A binder to this AP2 domain-containing protein from Gammaproteobacteria faces a mixed surface, where aromatic and aliphatic side chains lie among lysines and glutamates. It has to cover oily groups without burying charges that lack a partner.

Target sequence: MYGISRIDDPFYYTFAWRVSLRRRGKTLVKNFPDKKHGGKGKALKLAKQYRDELVAKHPPITRSEVARKLQKNNKSGVSGVCRFASVYWLADGRQRKTWYWEAIWPTAPGQSETKRFSEKKFGKEGAFAMACHARELGLAKLKGVYWAAERGLLQA

Starting minibinder, 64 residues: HLSPEQVERIRNMLIDTFMREVDELFPDEDEEDETEEQREENLALFQRMLSRNRRMLRILERLQ

Modelled complex:
């Protein structure tokens, strides 16, 4: 779905459709939570209407939308921010997992950079937020665009 | 008065500096579990760093 992604994150109690479009150095983001809009299907309908209004108001172009395609298959609902596990073994043979959030962004054709944030140090919500911030800064370097709003939301 | 190229170079430097400071203050090799209080302190420090970086970026944009 063009400009629309799904957020299904029971850890953060986030069940929403996210409209995200990049136009002329701006990234336009709005979330449509299921509960606020009368369910998943109605929220999607409103998200599509909003996406269509944005496209009409801000005509599509730019190579930045192509670069963002590399990140849309992400199940976290936030493009380029994913949760991963590191697995290690205790001295008694038991397996232990640690969790981190990793941000990834393109830097050149076929190249990307990553930064990770440990849930041990920041908690799940904190590590996620830090990863989102790191990705926004990384994208700003690539495009020279303005810094996005603090939780991955955009400002005009 | 800065040129667009000078602004972009300084912006990237500010962002790179922020990323390096995060690595220095929150190194991955530290595998200890943090207390809830320590996690709150880590987030507060990160937010202060982010706020400072955002303020510097806004000042830079006004110098164009």
């Amino acid at each position: 779905m063009y400009g629309i992604s799904r957020i299904d994150d029971p850890f953060y109690y986030t069940f929403a459709w996210r409209v995200s479009l990049r136009r002329r150095g701006k990234t336009l983001v709005k979330n449509f939570p299921d509960k606020k809009h009368g369910g998943k299907g109605k929220a999607l309908k409103l998200a599509k209407q909003y996406r269509d209004e944005l496209v009409a108001k801000h005509p599509p172009i730019t190579r930045s939308e192509v670069a963002r395609k590399l990140q849309k298959n992400n199940k976290s609902g936030v493009s380029g921010v994913c949760r991963f596990a590191s697995v290690y073994w205790l001295a008694d043979g038991r397996q232990r997992k640690t969790w981190y959030w990793e941000a990834i962004w393109p830097t050149a054709p076929g190249q990307s950079e990553t930064k990770r944030f440990s849930e041990k140090k920041f908690g799940k919500e904190g590590a996620f937020a830090m990863a989102c911030h790191a990705r926004e800064l990384g994208l700003a370097k690539l495009k020279g665009v303005y810094w996005a709003a603090e939780r991955g939301l955009l400002q005009a | 008065h800065l040129s667009p190229e000078q602004v972009e170079r300084i912006r990237n430097m500010l962002i790179d500096t922020f990323m390096r400071e995060v690595d220095e203050l929150f190194p991955d090799e530290d595998e200890e579990d943090e207390t809830e209080e320590q996690r709150e302190e880590n987030l507060a420090l990160f937010q202060r760093m982010l706020s400072r970086n955002r303020r510097m970026l806004r000042i830079l944009e006004r110098l164009q």

All structures and binding changes here are computed predictions, not measurements. Each step mutates the current lead, the best design so far. Residues belong to the binder unless marked as the target's.

## Step 1: L43Y

Does the L43Y variant gain or lose affinity?

Result: Neither; predicted affinity is about unchanged. In helix 2, Leu43 rests against target Phe122, Gly126 and Met130. Tyrosine trades target Phe122 for Ala129, apparently an even exchange. Leu43 stays.

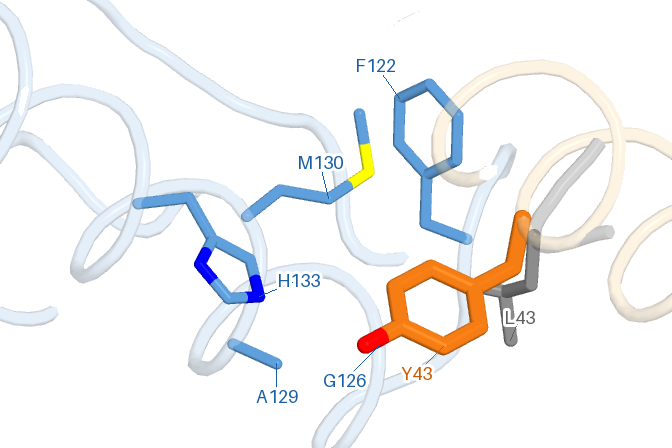
L43Y by target Phe122, Ala129 and Met130, with the old side chain gray, the new one orange and target residues blue. Here and below, any dashes link polar atoms that lie close in one sampled model; the text counts only contacts that most of the models share.

## Step 2: E34V and R39Q

Do E34V and R39Q damage binding?

Result: They don't; predicted binding improves. In the loop, Val34 keeps only the contact with target Lys121. In helix 2, Gln39 retains arginine's packing and adds hydrogen bonds to the backbone of target Glu119 and Lys120. Elsewhere, Glu8 gains a salt bridge to target Lys143. Neither mutation can be credited alone, and both carry forward.

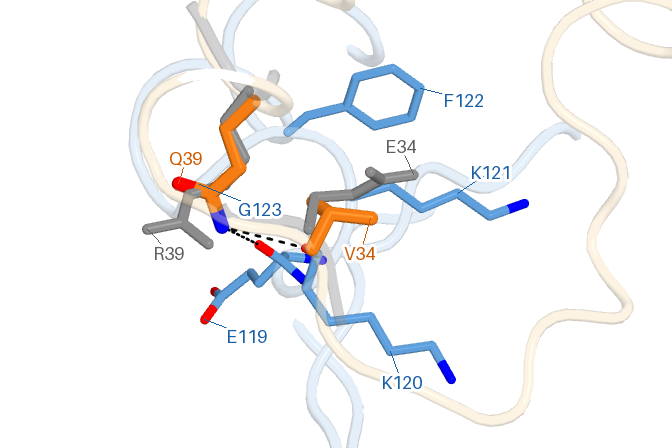
E34V and R39Q by target Glu119, Lys120 and Lys121.

## Step 3: M19D and N42Y

Should we expect M19D with N42Y to leave binding intact, or change it?

Result: Expect a large change for the worse. Met19 in helix 1 nestles against target Trp105, Lys115 and Ala134, while Asn42 in helix 2 hydrogen-bonds to the target Lys121 backbone. The variant cannot be placed reliably. Burying a charge at 19 is one plausible cause.

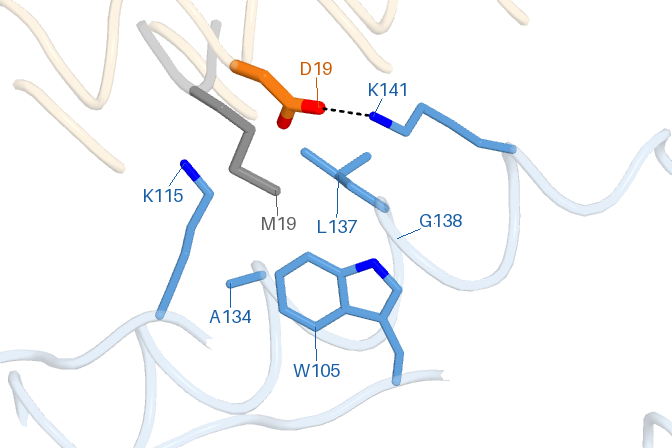
M19D by target Trp105, Lys115 and Ala134.

## Step 4: F46W and N53W

Is F46W with N53W an upgrade?

Result: No, a large predicted downgrade. In helix 2, Trp46 adds target Ala129 to phenylalanine's partners, target Met130 and His133. Asn53 grazes target Leu137, whereas Trp53 finds no lasting partner. Arg54 also loses its hydrogen bond to target His133.

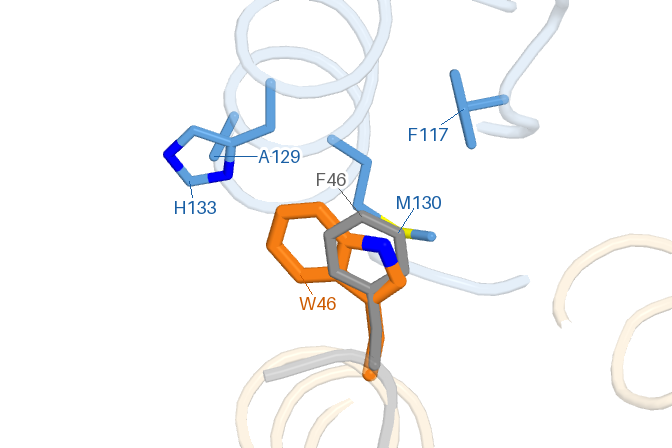
F46W by target Ala129, Met130 and His133.

## Step 5: N42F

Does the N42F variant gain or lose affinity?

Result: It loses predicted affinity. Phenylalanine lies against target Lys121 and Phe122, but its ring cannot supply asparagine's hydrogen bond to the target backbone, a likely cost. Glu8's salt bridge also disappears.

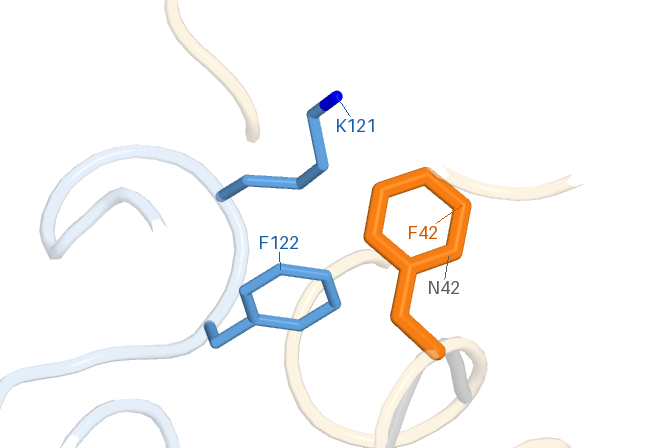
N42F by target Lys121 and Phe122, with the old binder overlaid on the new pose.

## Step 6: F18L

Does F18L damage binding?

Result: It does; modelled binding suffers badly. Phe18 in helix 1 presses against target Leu137, which the smaller leucine only brushes, and Glu8's salt bridge is lost. Being hydrophobic seems insufficient without the ring's reach.

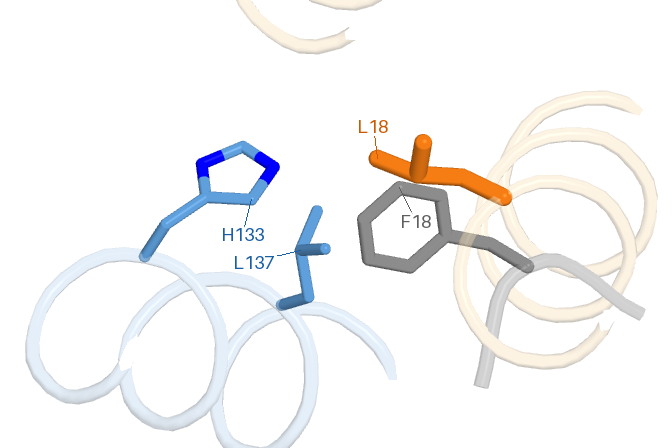
F18L by target His133 and Leu137.

## Step 7: M19A

Should we expect M19A to leave binding intact, or change it?

Result: Expect it to become far worse. Alanine lacks the length with which methionine reaches target Trp105, Lys115 and Ala134, and no dependable complex emerges. Since no charge is added, lost packing alone appears very costly.

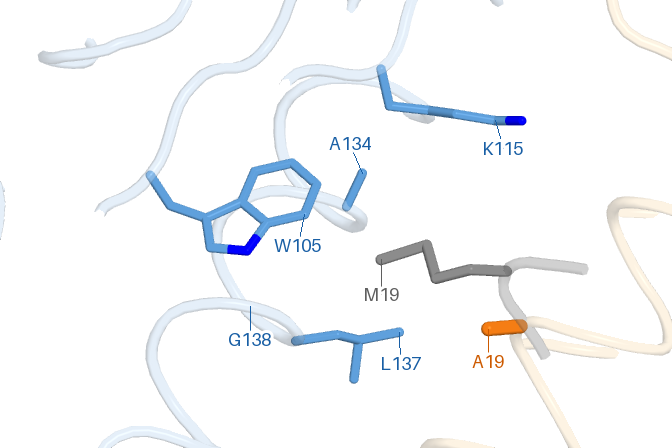
M19A by target Trp105, Lys115 and Ala134.

## Step 8: D28E

Is D28E an upgrade?

Result: No, more of a predicted sidegrade. Asp28 in the loop forms a salt bridge with target Arg116, which the longer glutamate hardly contacts. Phe26 gains packing against target Lys121, perhaps compensating. Asp28 stays.

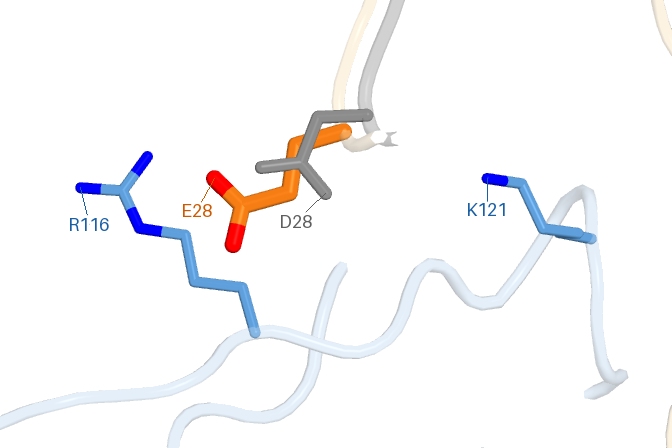
D28E by target Arg116 and Lys121.

## Step 9: F46W

Does the variant with F46W alone gain or lose affinity?

Result: It loses computed affinity, though less than with N53W added. Tryptophan again picks up target Ala129, while Glu8 loses its salt bridge. The bulkier ring may disturb the binder's seating despite touching more.

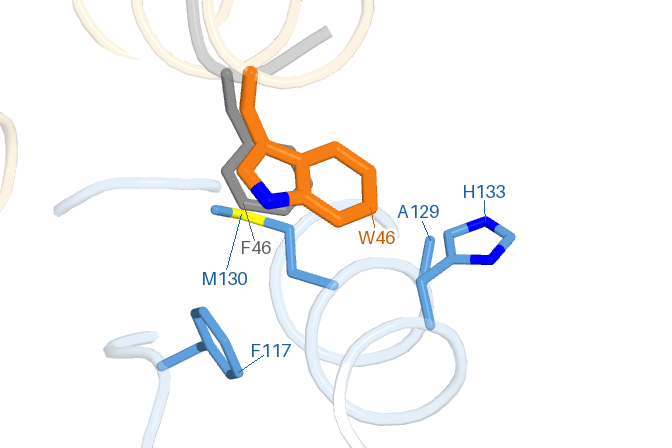
F46W by target Phe117, Ala129, Met130 and His133.

## Step 10: E8D and D23V

Do E8D and D23V damage binding?

Result: They do; predicted binding suffers. In helix 1, the shorter Asp8 falls away from target Lys143, and Val23 touches target Lys115 without pairing with its charge. Either lost salt bridge could be responsible.

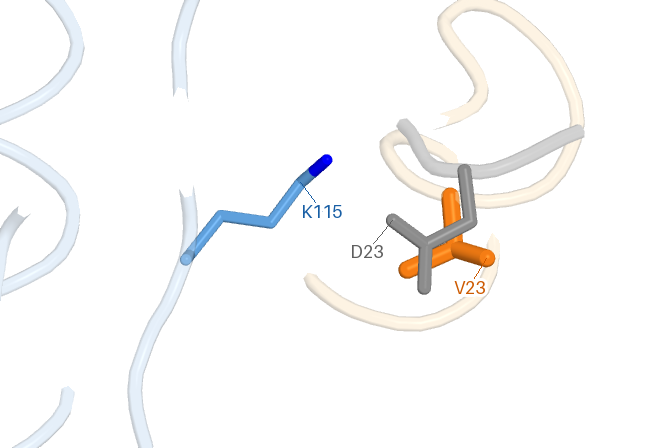
D23V by target Lys115.

## Step 11: V22W

Should we expect V22W to leave binding intact, or change it?

Result: Expect a change for the worse. Val22 in helix 1 meets target Phe117. Tryptophan also reaches target Phe122 and Met130, but Glu8's salt bridge breaks, suggesting that the bulk is accommodated at a cost elsewhere.

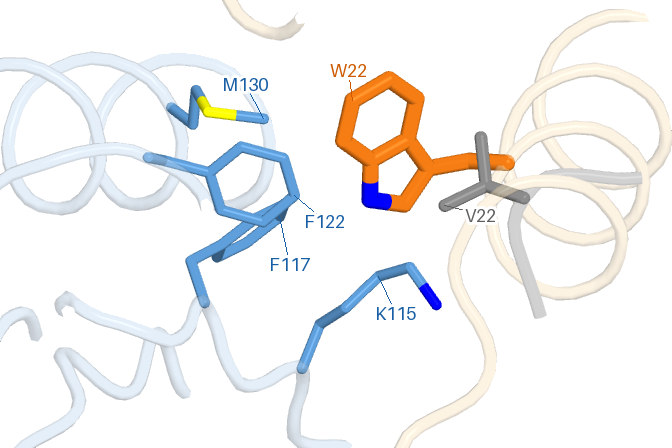
V22W by target Phe117, Phe122 and Met130.

## Step 12: Q39D and N42T

Is Q39D with N42T an upgrade?

Result: No, a severe predicted downgrade. Gln39 and Asn42 hydrogen-bond to the target backbone from Glu119 to Lys121. Neither replacement holds a steady contact, and the binder sits differently. Losing both amides may release this anchor.

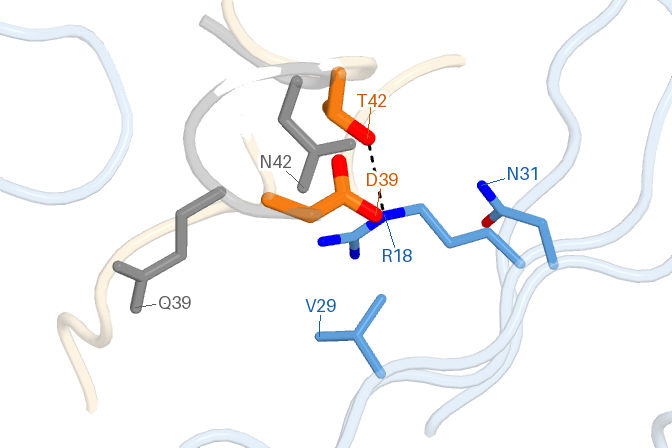
Q39D and N42T with target Arg18, Val29 and Asn31, the old binder overlaid on the new pose.

## Step 13: Q47Y

Does the Q47Y variant gain or lose affinity?

Result: It gains predicted affinity. Gln47 in helix 2 has no consistent partner, whereas tyrosine both packs against and hydrogen-bonds to target His133. A ring bearing a hydroxyl plausibly suits histidine, itself flat and polar. Tyr47 joins the current lead.

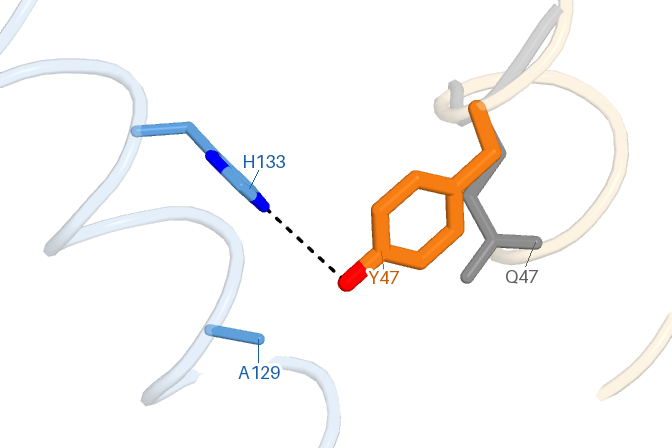
Q47Y by target Ala129 and His133.

## Step 14: L43W

Does L43W damage binding?

Result: It doesn't; modelled binding is about stable. Tryptophan keeps target Met130 and exchanges target Gly126 for Arg63, Val66 and Ala129. Meanwhile, Tyr47 leaves target His133 for target Ile61, so gains and losses may cancel. Leu43 stays.

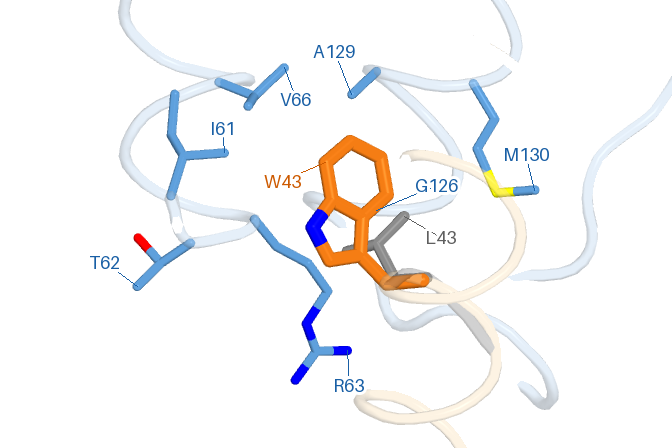
L43W by target Arg63, Val66 and Met130, with the old binder overlaid on the new pose.

## Step 15: I15K

Should we expect I15K to leave binding intact, or change it?

Result: Expect a steep decline. Ile15 in helix 1 sits against target Leu137 and Lys141. Lysine would bring positive charge beside an oily residue and a like charge, which may be why no reliable placement is found.

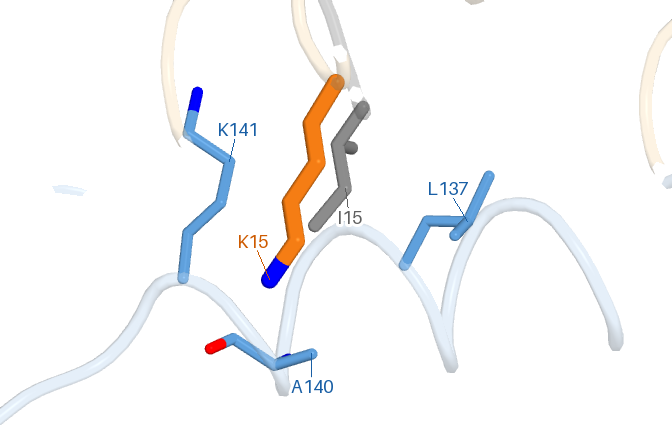
I15K by target Leu137, Ala140 and Lys141.

## Step 16: I15D

Is I15D an upgrade?

Result: No, a large predicted downgrade, again without a trustworthy placement. Aspartate could in principle pair with target Lys141, yet both charges fare badly, pointing to isoleucine's nonpolar packing as what matters.

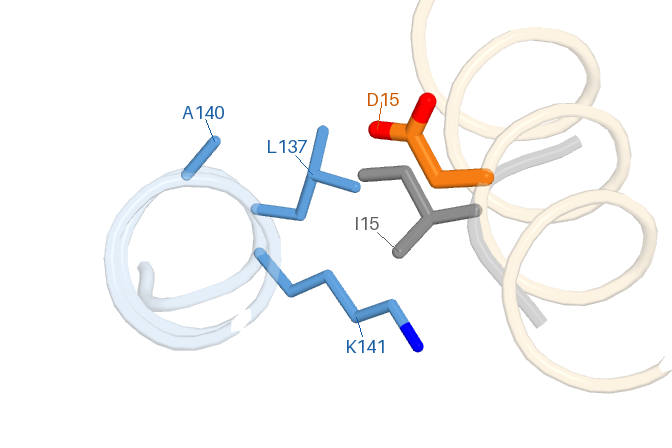
I15D by target Leu137, Ala140 and Lys141.

## Step 17: E8W

Does the E8W variant gain or lose affinity?

Result: It gains predicted affinity. In the current lead, Glu8 touches target Lys143 without a salt bridge. Tryptophan covers target Ala140 as well, and the binder shifts. Its ring may suit alanine's methyl group and lysine's hydrocarbon stem. Trp8 is kept.

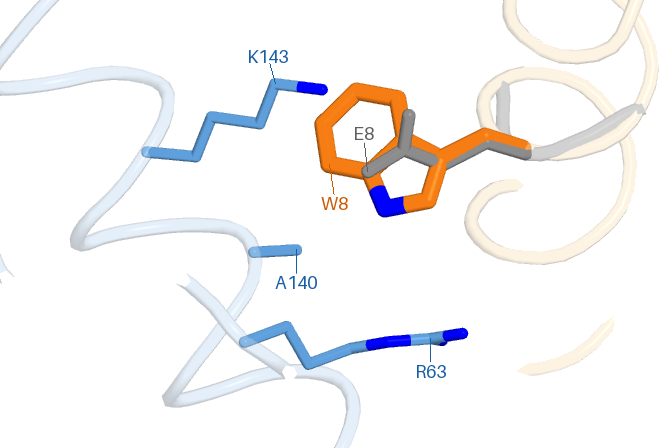
E8W by target Ala140 and Lys143, with the old binder overlaid on the new pose.

## What the target wants

The best design carries E8W, E34V, R39Q and Q47Y, and is predicted to bind far better than the start.

Final sequence: HLSPEQVWRIRNMLIDTFMREVDELFPDEDEEDVTEEQQEENLALFYRMLSRNRRMLRILERLQ

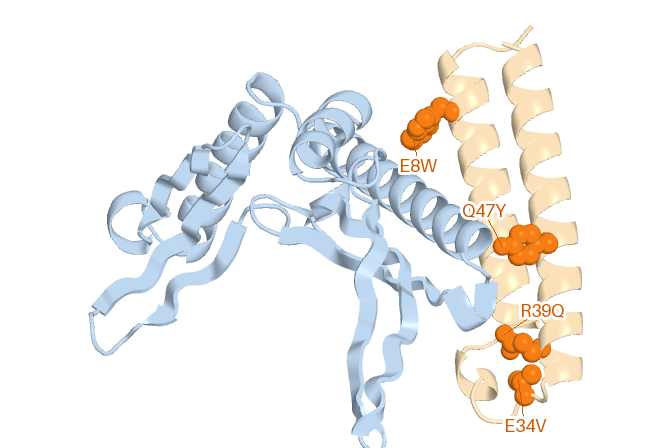
The final complex, with the target pale blue, the binder pale orange and the mutated side chains as orange spheres.

In the shifted pose, several partners differ. Ile15, Phe18, Met19, Val22 and Phe46 together cover target Phe117, Phe122, Met130, His133 and Leu137. Gln39 hydrogen-bonds to the backbone of target Lys120, and Tyr47 now bonds to that of target Phe122 and Gly126.

The predictions favor a well-fitted hydrophobic core, with isoleucine at 15, phenylalanine at 18 and 46, methionine at 19 and compact valine at 22. Around it they favor tryptophan at 8, tyrosine at 47 and amides at 39 and 42, although position 39 is never changed alone and Asn42 is not among the final contacts. Position 43 tolerates larger rings, and 28 either acid. The predictions argue against charge at 15, smaller side chains at 18 or 19, and tryptophan at 22 or 46. Added rings do best at loosely engaged positions beside the core.